The target is nucleoid-associated protein cu1912 from Corynebacterium urealyticum.

Target sequence: MSQPNMNDIMAQAQRMQKQLQEAQAEIVASSIVGEAGNGKVTLVLSGGGEVQDLKIDQEVVDPEDVETLQDLIIGAFQDANQKLQDLAQEKMGPLADLGGGGLPF

Starting minibinder: MSIVTILIIIIIIILLTNIILFIKGLRKIVKVLRKMLKKTKKSEKTIRRIVRALAGQFGQNQLTQLKIYVKIVKKVAKLEEKS

A model of the two together, with the target as the first chain:
Amino acid sequence: MSQPNMNDIMAQAQRMQKQLQEAQAEIVASSIVGEAGNGKVTLVLSGGGEVQDLKIDQEVVDPEDVETLQDLIIGAFQDANQKLQDLAQEKMGPLADLGGGGLPF
Amino acid sequence: MSIVTILIIIIIIILLTNIILFIKGLRKIVKVLRKMLKKTKKSEKTIRRIVRALAGQFGQNQLTQLKIYVKIVKKVAKLEEKS
């Protein structure tokens, strides 16, 4: 049974740091589409949190009912954020558990 | 400089960059809404409510992301301690 030495442990720590940077770069490069109102409002969110585009169907733009538009925009952003959280867990989860992927079975 | 210190600096830069990008995107949303909505006191109130709600959701998302980063930092710190 071989023992891990100091160089192997430091190399693992450095690899985890590099993997964090690579995972973050992949997330930032990603685009997430959030939608509400059966697609009448769509929003493109980058992995870094920048709203890159907002598309609103004129059908839902009513000067007498701006509260519905408000709710749809907020809903589209919530949808995009949930998808972003799922992406972040996919890319960062293995790093947060144990560097080997951490899958039992 | 230790690996933990480098990692913390990288995380701080990521979080600050996320704030800048969010503000840039938020200004774009306000511009689109002002172009699309007629300029009234009601529409400006609605825009302010949207901005406030999105900022709150962004803040919650940043906190969730920070929790993940803390777990990673703790793991790396434990490895560095053993080395």
């Amino acid at each position: 049974m071989s023992q891990p030495n100091m160089n192997d442990i430091m190399a693992q720590a450095q690899r985890m740091q590099k993997q964090l940077q690579e995972a973050q770069a992949e997330i930032v490069a990603s685009s997430i589409v959030g939608e509400a109102g059966n697609g009448k409002v769509t929003l493109v969110l980058s992995g870094g949190g920048e709203v890159q585009d907002l598309k609103i169907d004129q059908e839902v733009v009513d000067p007498e009912d701006v509260e519905t538009l408000q709710d749809l925009i907020i809903g589209a952003f919530q949808d995009a954020n949930q998808k972003l959280q799922d992406l972040a867990q996919e890319k960062m989860g293995p790093l947060a558990d144990l560097g080997g992927g951490g899958l039992p079975f | 400089m230790s690996i933990v210190t480098i990692l913390i600096i990288i995380i701080i830069i990521i979080l600050l960059t996320n704030i800048i990008l969010f503000i840039k995107g938020l200004r774009k949303i306000v511009k689109v809404l002002r172009k699309m909505l007629k300029k009234t006191k009601k529409s400006e109130k609605t825009i302010r409510r949207i901005v406030r709600a999105l900022a709150g959701q962004f803040g919650q998302n940043q906190l969730t992301q920070l929790k993940i980063y803390v777990k990673i930092v703790k793991k790396v710190a434990k490895l560095e301690e053993k080395s």

All structures and binding outcomes described here are computed, and none has been measured.

Round 1 makes G25F in the binder's first helix, where Gly25 just grazes the target's Glu50 and Val51. Predicted binding is far weaker than for the starting design, which remains the parent. The variant finds no reliable pose, probably because a phenyl ring cannot fit where glycine lets the helix approach closely.

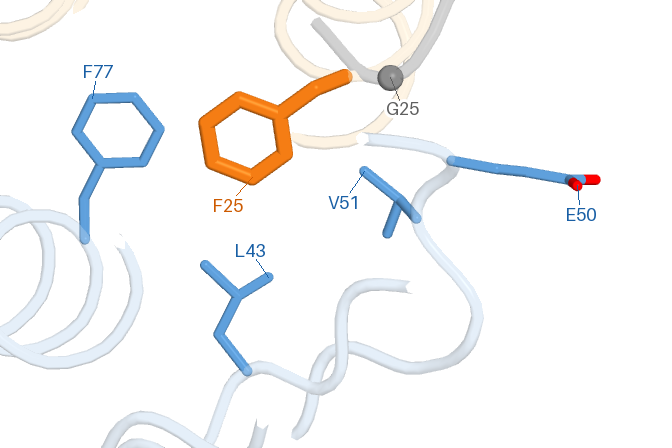
G25F near target Glu50, Val51 and Phe77, with the old side chain gray, the new one orange and target residues blue. Throughout, dashed lines are the polar contacts of just the one model drawn; some don't hold up in repeat predictions, and the text doesn't count them.

Round 2 tries F58L in the second helix, where the binder's Phe58 lightly touches target Phe77. Predicted binding is reduced, and the mutation is dropped. Leu58 makes no lasting target contact, which suggests that the larger ring is useful even with so faint a touch.

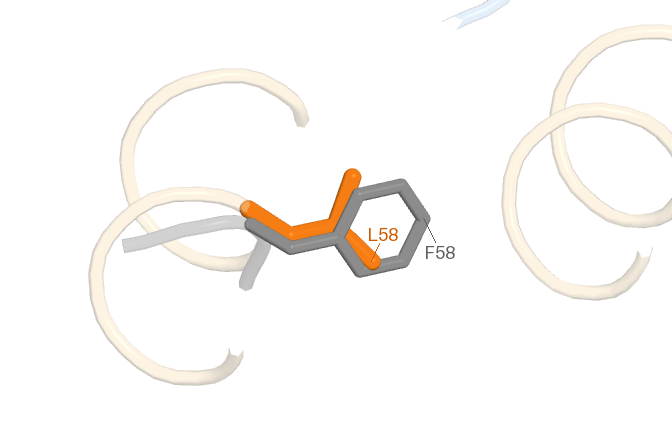
F58L, with no target residue close enough to be drawn.

Round 3 combines V32I/L54Y. The binder's Val32 brushes target Leu54, while the binder's own Leu54 rests against target Phe77. The modelled interface deteriorates sharply, leaving no dependable pose, and the parent stays. Both mutations add bulk and could crowd the helices against the target, but their effects cannot be separated.

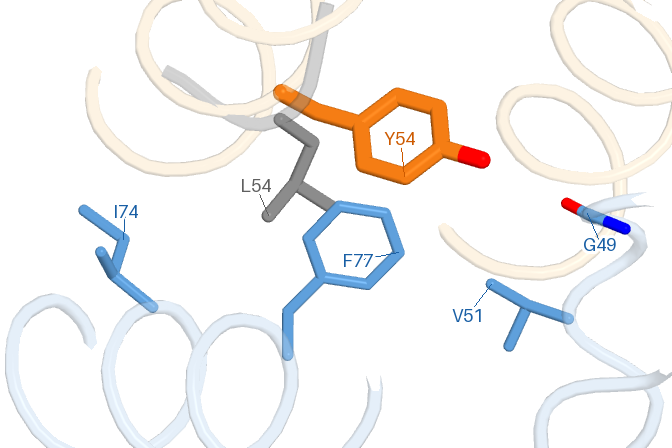
L54Y laid onto the parent's pose, with target Gly49, Val51, Ile74 and Phe77.

Round 4 introduces I72D in the second helix, replacing an isoleucine that sits against the target's Leu95 and Ala96. The variant is predicted to bind much more weakly and is discarded. Asp72 touches target Met16 and Leu95 but loses Ala96, and contacts shift along the binder's first helix. A carboxylate is likely a poor match for these nonpolar neighbours.

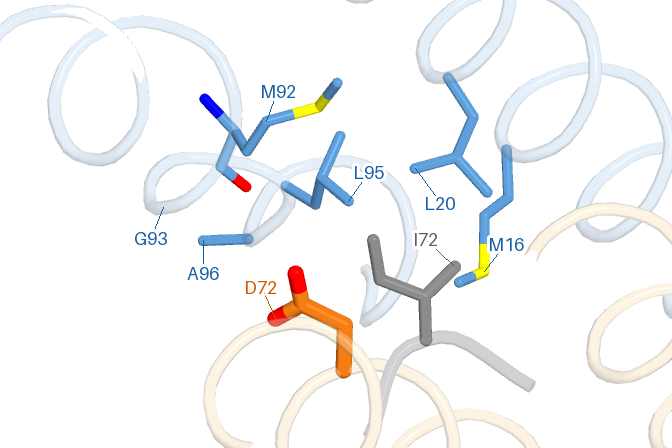
I72D among target Met16, Leu20, Met92, Leu95 and Ala96.

Round 5 pairs G25D/L79E. The binder's Gly25 lies beside target Glu50 and Val51, and its Leu79, late in the second helix, leans on target Ile9, Gln12 and Ala13. Predicted binding is greatly reduced, with no convincing pose, so neither mutation is kept. Asp25 may be crowded or repelled by Glu50, and Glu79 brings charge to a largely nonpolar patch; either could be responsible.

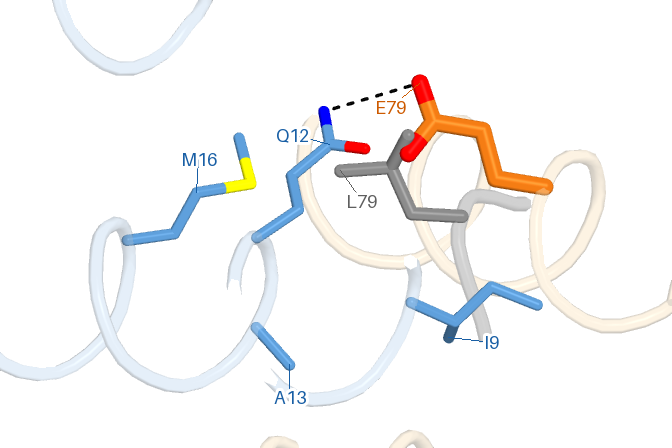
L79E beside target Ile9, Gln12, Ala13 and Met16.

Round 6 makes L79A, shortening the same leucine that covers the target's Ile9, Gln12 and Ala13. Predicted binding is weaker, and the parent is retained. Ala79 holds no steady contact, and the binder's Leu7, Leu37 and Ser83 also lose packing. A methyl group is apparently too short to reach this patch.

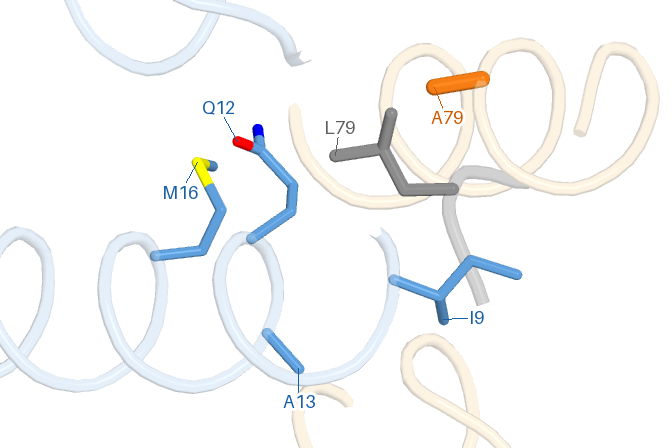
L79A with target Ile9, Gln12, Ala13 and Met16.

Round 7 tests F22L/R49K. In the binder's first helix, Phe22 skims target Gly49 and Phe77; in its second, Arg49 lies against target Gln70. The modelled interface deteriorates, and the pair is set aside. Lys49 keeps the Gln70 contact, but Leu22 has no stable partner, and the salt bridge from binder Lys24 to target Glu50 disappears. Losing the ring may be the cause, though neither mutation is tested alone.

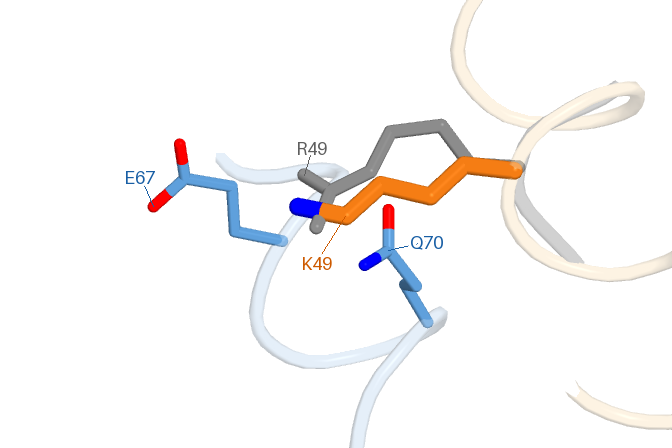
R49K next to target Glu67 and Gln70.

Round 8 makes I72S at the binder isoleucine that contacts target Leu95 and Ala96. Predicted binding is much weaker, and Ile72 stays. Ser72 touches only target Met16, and the first helix rearranges its contacts much as it does with aspartate. Since serine is neutral, the shared problem is probably the loss of a sizeable hydrophobic side chain, beyond any effect of charge.

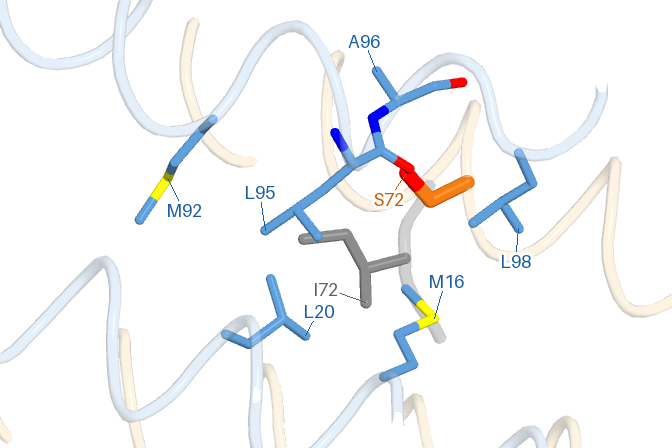
I72S with target Met16, Leu20, Met92, Leu95 and Ala96.

Round 9 combines N61Q/S83A. The binder's Asn61, in the second helix, only brushes target Asn81 and Gln85, and its C-terminal Ser83 touches target Met6, Ile9 and Met10. Predicted binding is stronger, and this variant becomes the parent. Gln61 now packs against target Leu84, while Ala83 retains only Met10. Glutamine's extra methylene may give useful reach, and alanine may suit a nonpolar neighbour, but the credit belongs to the pair.

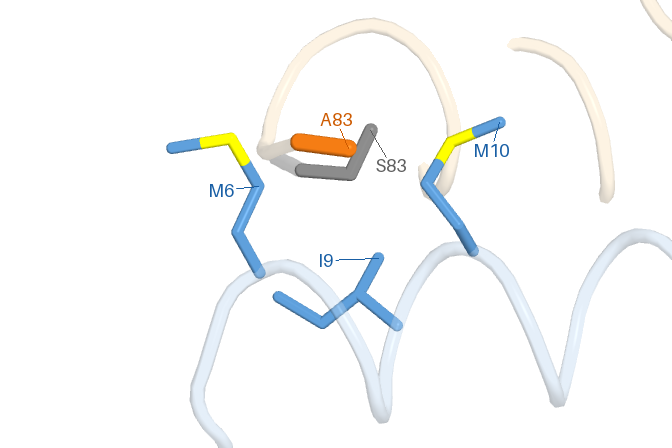
S83A near target Met6, Ile9 and Met10.

Round 10 tries L54R. In the new parent, the binder's Leu54 nestles against target Ile74 and Phe77. Predicted binding is drastically reduced, no trustworthy pose emerges, and leucine is kept. Arginine probably forces a long, charged group into a snug hydrophobic site. Poor room for larger, more polar side chains would also fit the earlier variant carrying Tyr54.

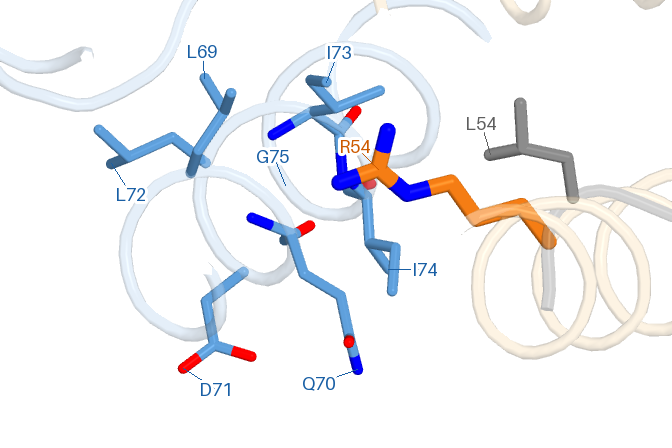
L54R laid onto the parent's pose, with target Leu69, Gln70, Ile73 and Ile74.

Round 11 makes I14V, trimming a first-helix residue that contacts the target's Gln24. Predicted binding is essentially unchanged, so the parent stands. Val14 still reaches Gln24, and binder Tyr69 picks up target Met92. The extra carbon of isoleucine seems to matter little here.

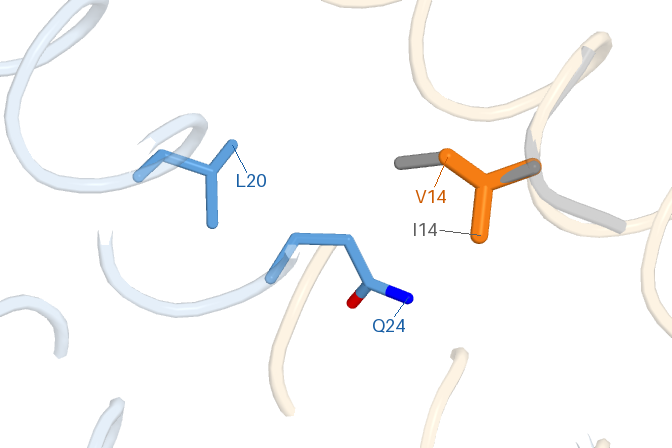
I14V beside target Leu20 and Gln24.

Round 12 introduces I11S in the first helix. The binder's Ile11 touches target Leu20 in the starting design but has no consistent contact in the parent. The modelled interface improves, and this variant takes over as parent. Ser11 has no steady contact either. Elsewhere, the binder's Phe58, Gln61 and Gln65 gain packing on target Gly49, Gln85 and Ala88 respectively, while its Leu21 loses target Gly48 and its Tyr69 loses a hydrogen bond to target Gln24. Removing unused bulk may let the helices settle differently, though no contact at position 11 explains the gain.

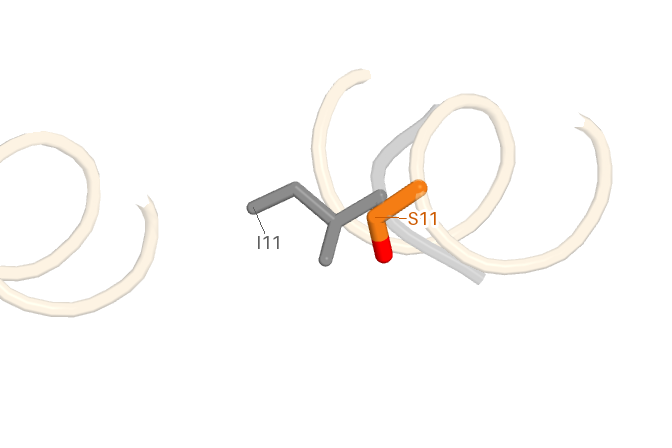
I11S, with no target residue near enough to be shown.

Round 13 tests R49F at the binder arginine that rests on target Gln70. Predicted binding is about the same, and the mutation is not carried forward. Phe49 keeps Gln70 and adds target Ile74, with a few other contacts appearing elsewhere. The position seems to accept either an aliphatic stem or a ring and to have no need of positive charge.

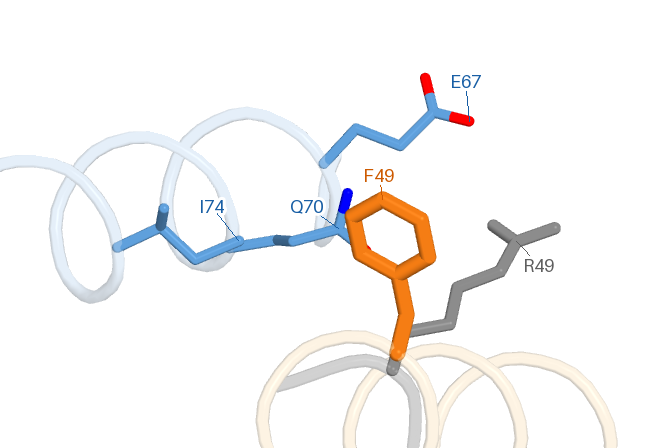
R49F with target Glu67, Gln70 and Ile74.

Round 14 makes M36V late in the first helix, where the binder's Met36 spans target Ile56 and Val61. The variant is predicted to bind about as tightly as the parent, which is kept. Val36 holds Val61 but loses Ile56, while binder Val32 gains packing on target Leu54, possibly making up the difference.

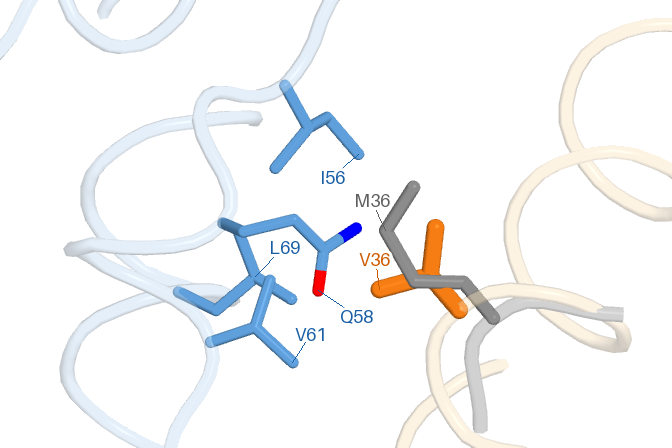
M36V among target Ile56, Gln58, Val61 and Leu69.

Round 15 combines I29P/Y69F. The binder's Ile29 sits on the target's Val51 and Leu54, and its Tyr69 on target Leu20. Predicted binding is far weaker, with no credible pose, and both mutations are dropped. Proline lacks the backbone NH needed for helical hydrogen bonding, making it the likelier cause in the middle of the first helix. The effect of removing the tyrosine hydroxyl is not isolated.

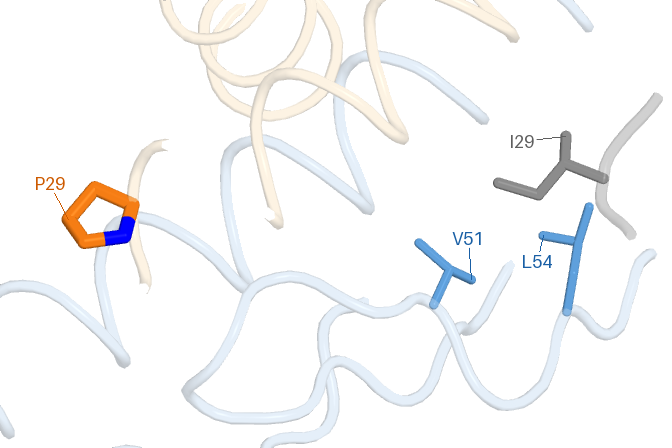
I29P laid onto the parent's pose, with target Val51 and Leu54.

Round 16 pairs I10Q/V51E. The binder's Ile10 lies against target Gln21, while its Val51, in the second helix, has no regular target contact. Predicted binding is more or less unchanged, and the parent stays. Gln10 replaces packing with a hydrogen bond to Gln21, plausibly an even trade, and Glu51 remains out of steady contact.

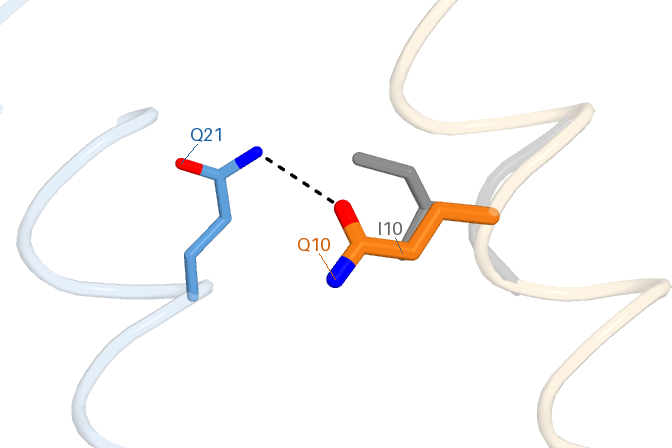
I10Q facing target Gln21.

The best design overall is the round 12 variant, carrying I11S/N61Q/S83A. It is predicted to bind much more tightly than the starting design, and its modelled interface is confident.

Final sequence: MSIVTILIIISIIILLTNIILFIKGLRKIVKVLRKMLKKTKKSEKTIRRIVRALAGQFGQQQLTQLKIYVKIVKKVAKLEEKA

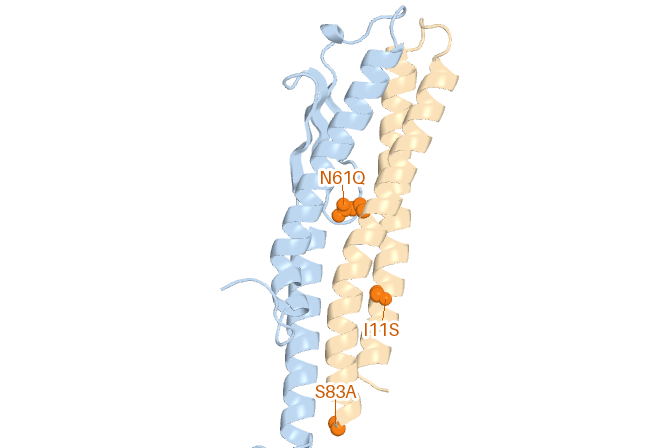
The final complex, with the target pale blue, the binder pale orange and side chains that differ from the start as orange spheres.

Against this target, the predictions favor two long helices with hydrophobic side chains of the right size. The best-supported binder positions are Leu54 on target Ile74 and Phe77; Ile72 among target Leu20, Met92, Leu95 and Ala96; and Leu79 on target Ile9, Gln12 and Ala13. They also favor glycine at binder position 25, an aromatic ring at 58 and, less certainly, another at 22. Binder Ile29 packs on target Val51 and Leu54, and binder Lys24 and Lys28 form salt bridges with target Glu50, though none of these three is tested alone.

The predicted gains come from a small, polar serine at binder position 11 and from Gln61 together with Ala83, with Gln61 finally lying along target Asn81, Leu84 and Gln85. Binder positions 14, 36 and 49 tolerate some change, as do 10 and 51 in combination, but extra contacts there do not by themselves improve predicted binding. The models argue against bulk at 25, a large charged residue at 54, small polar or acidic residues at 72, a shortened side chain at 79 and, probably, proline within the first helix.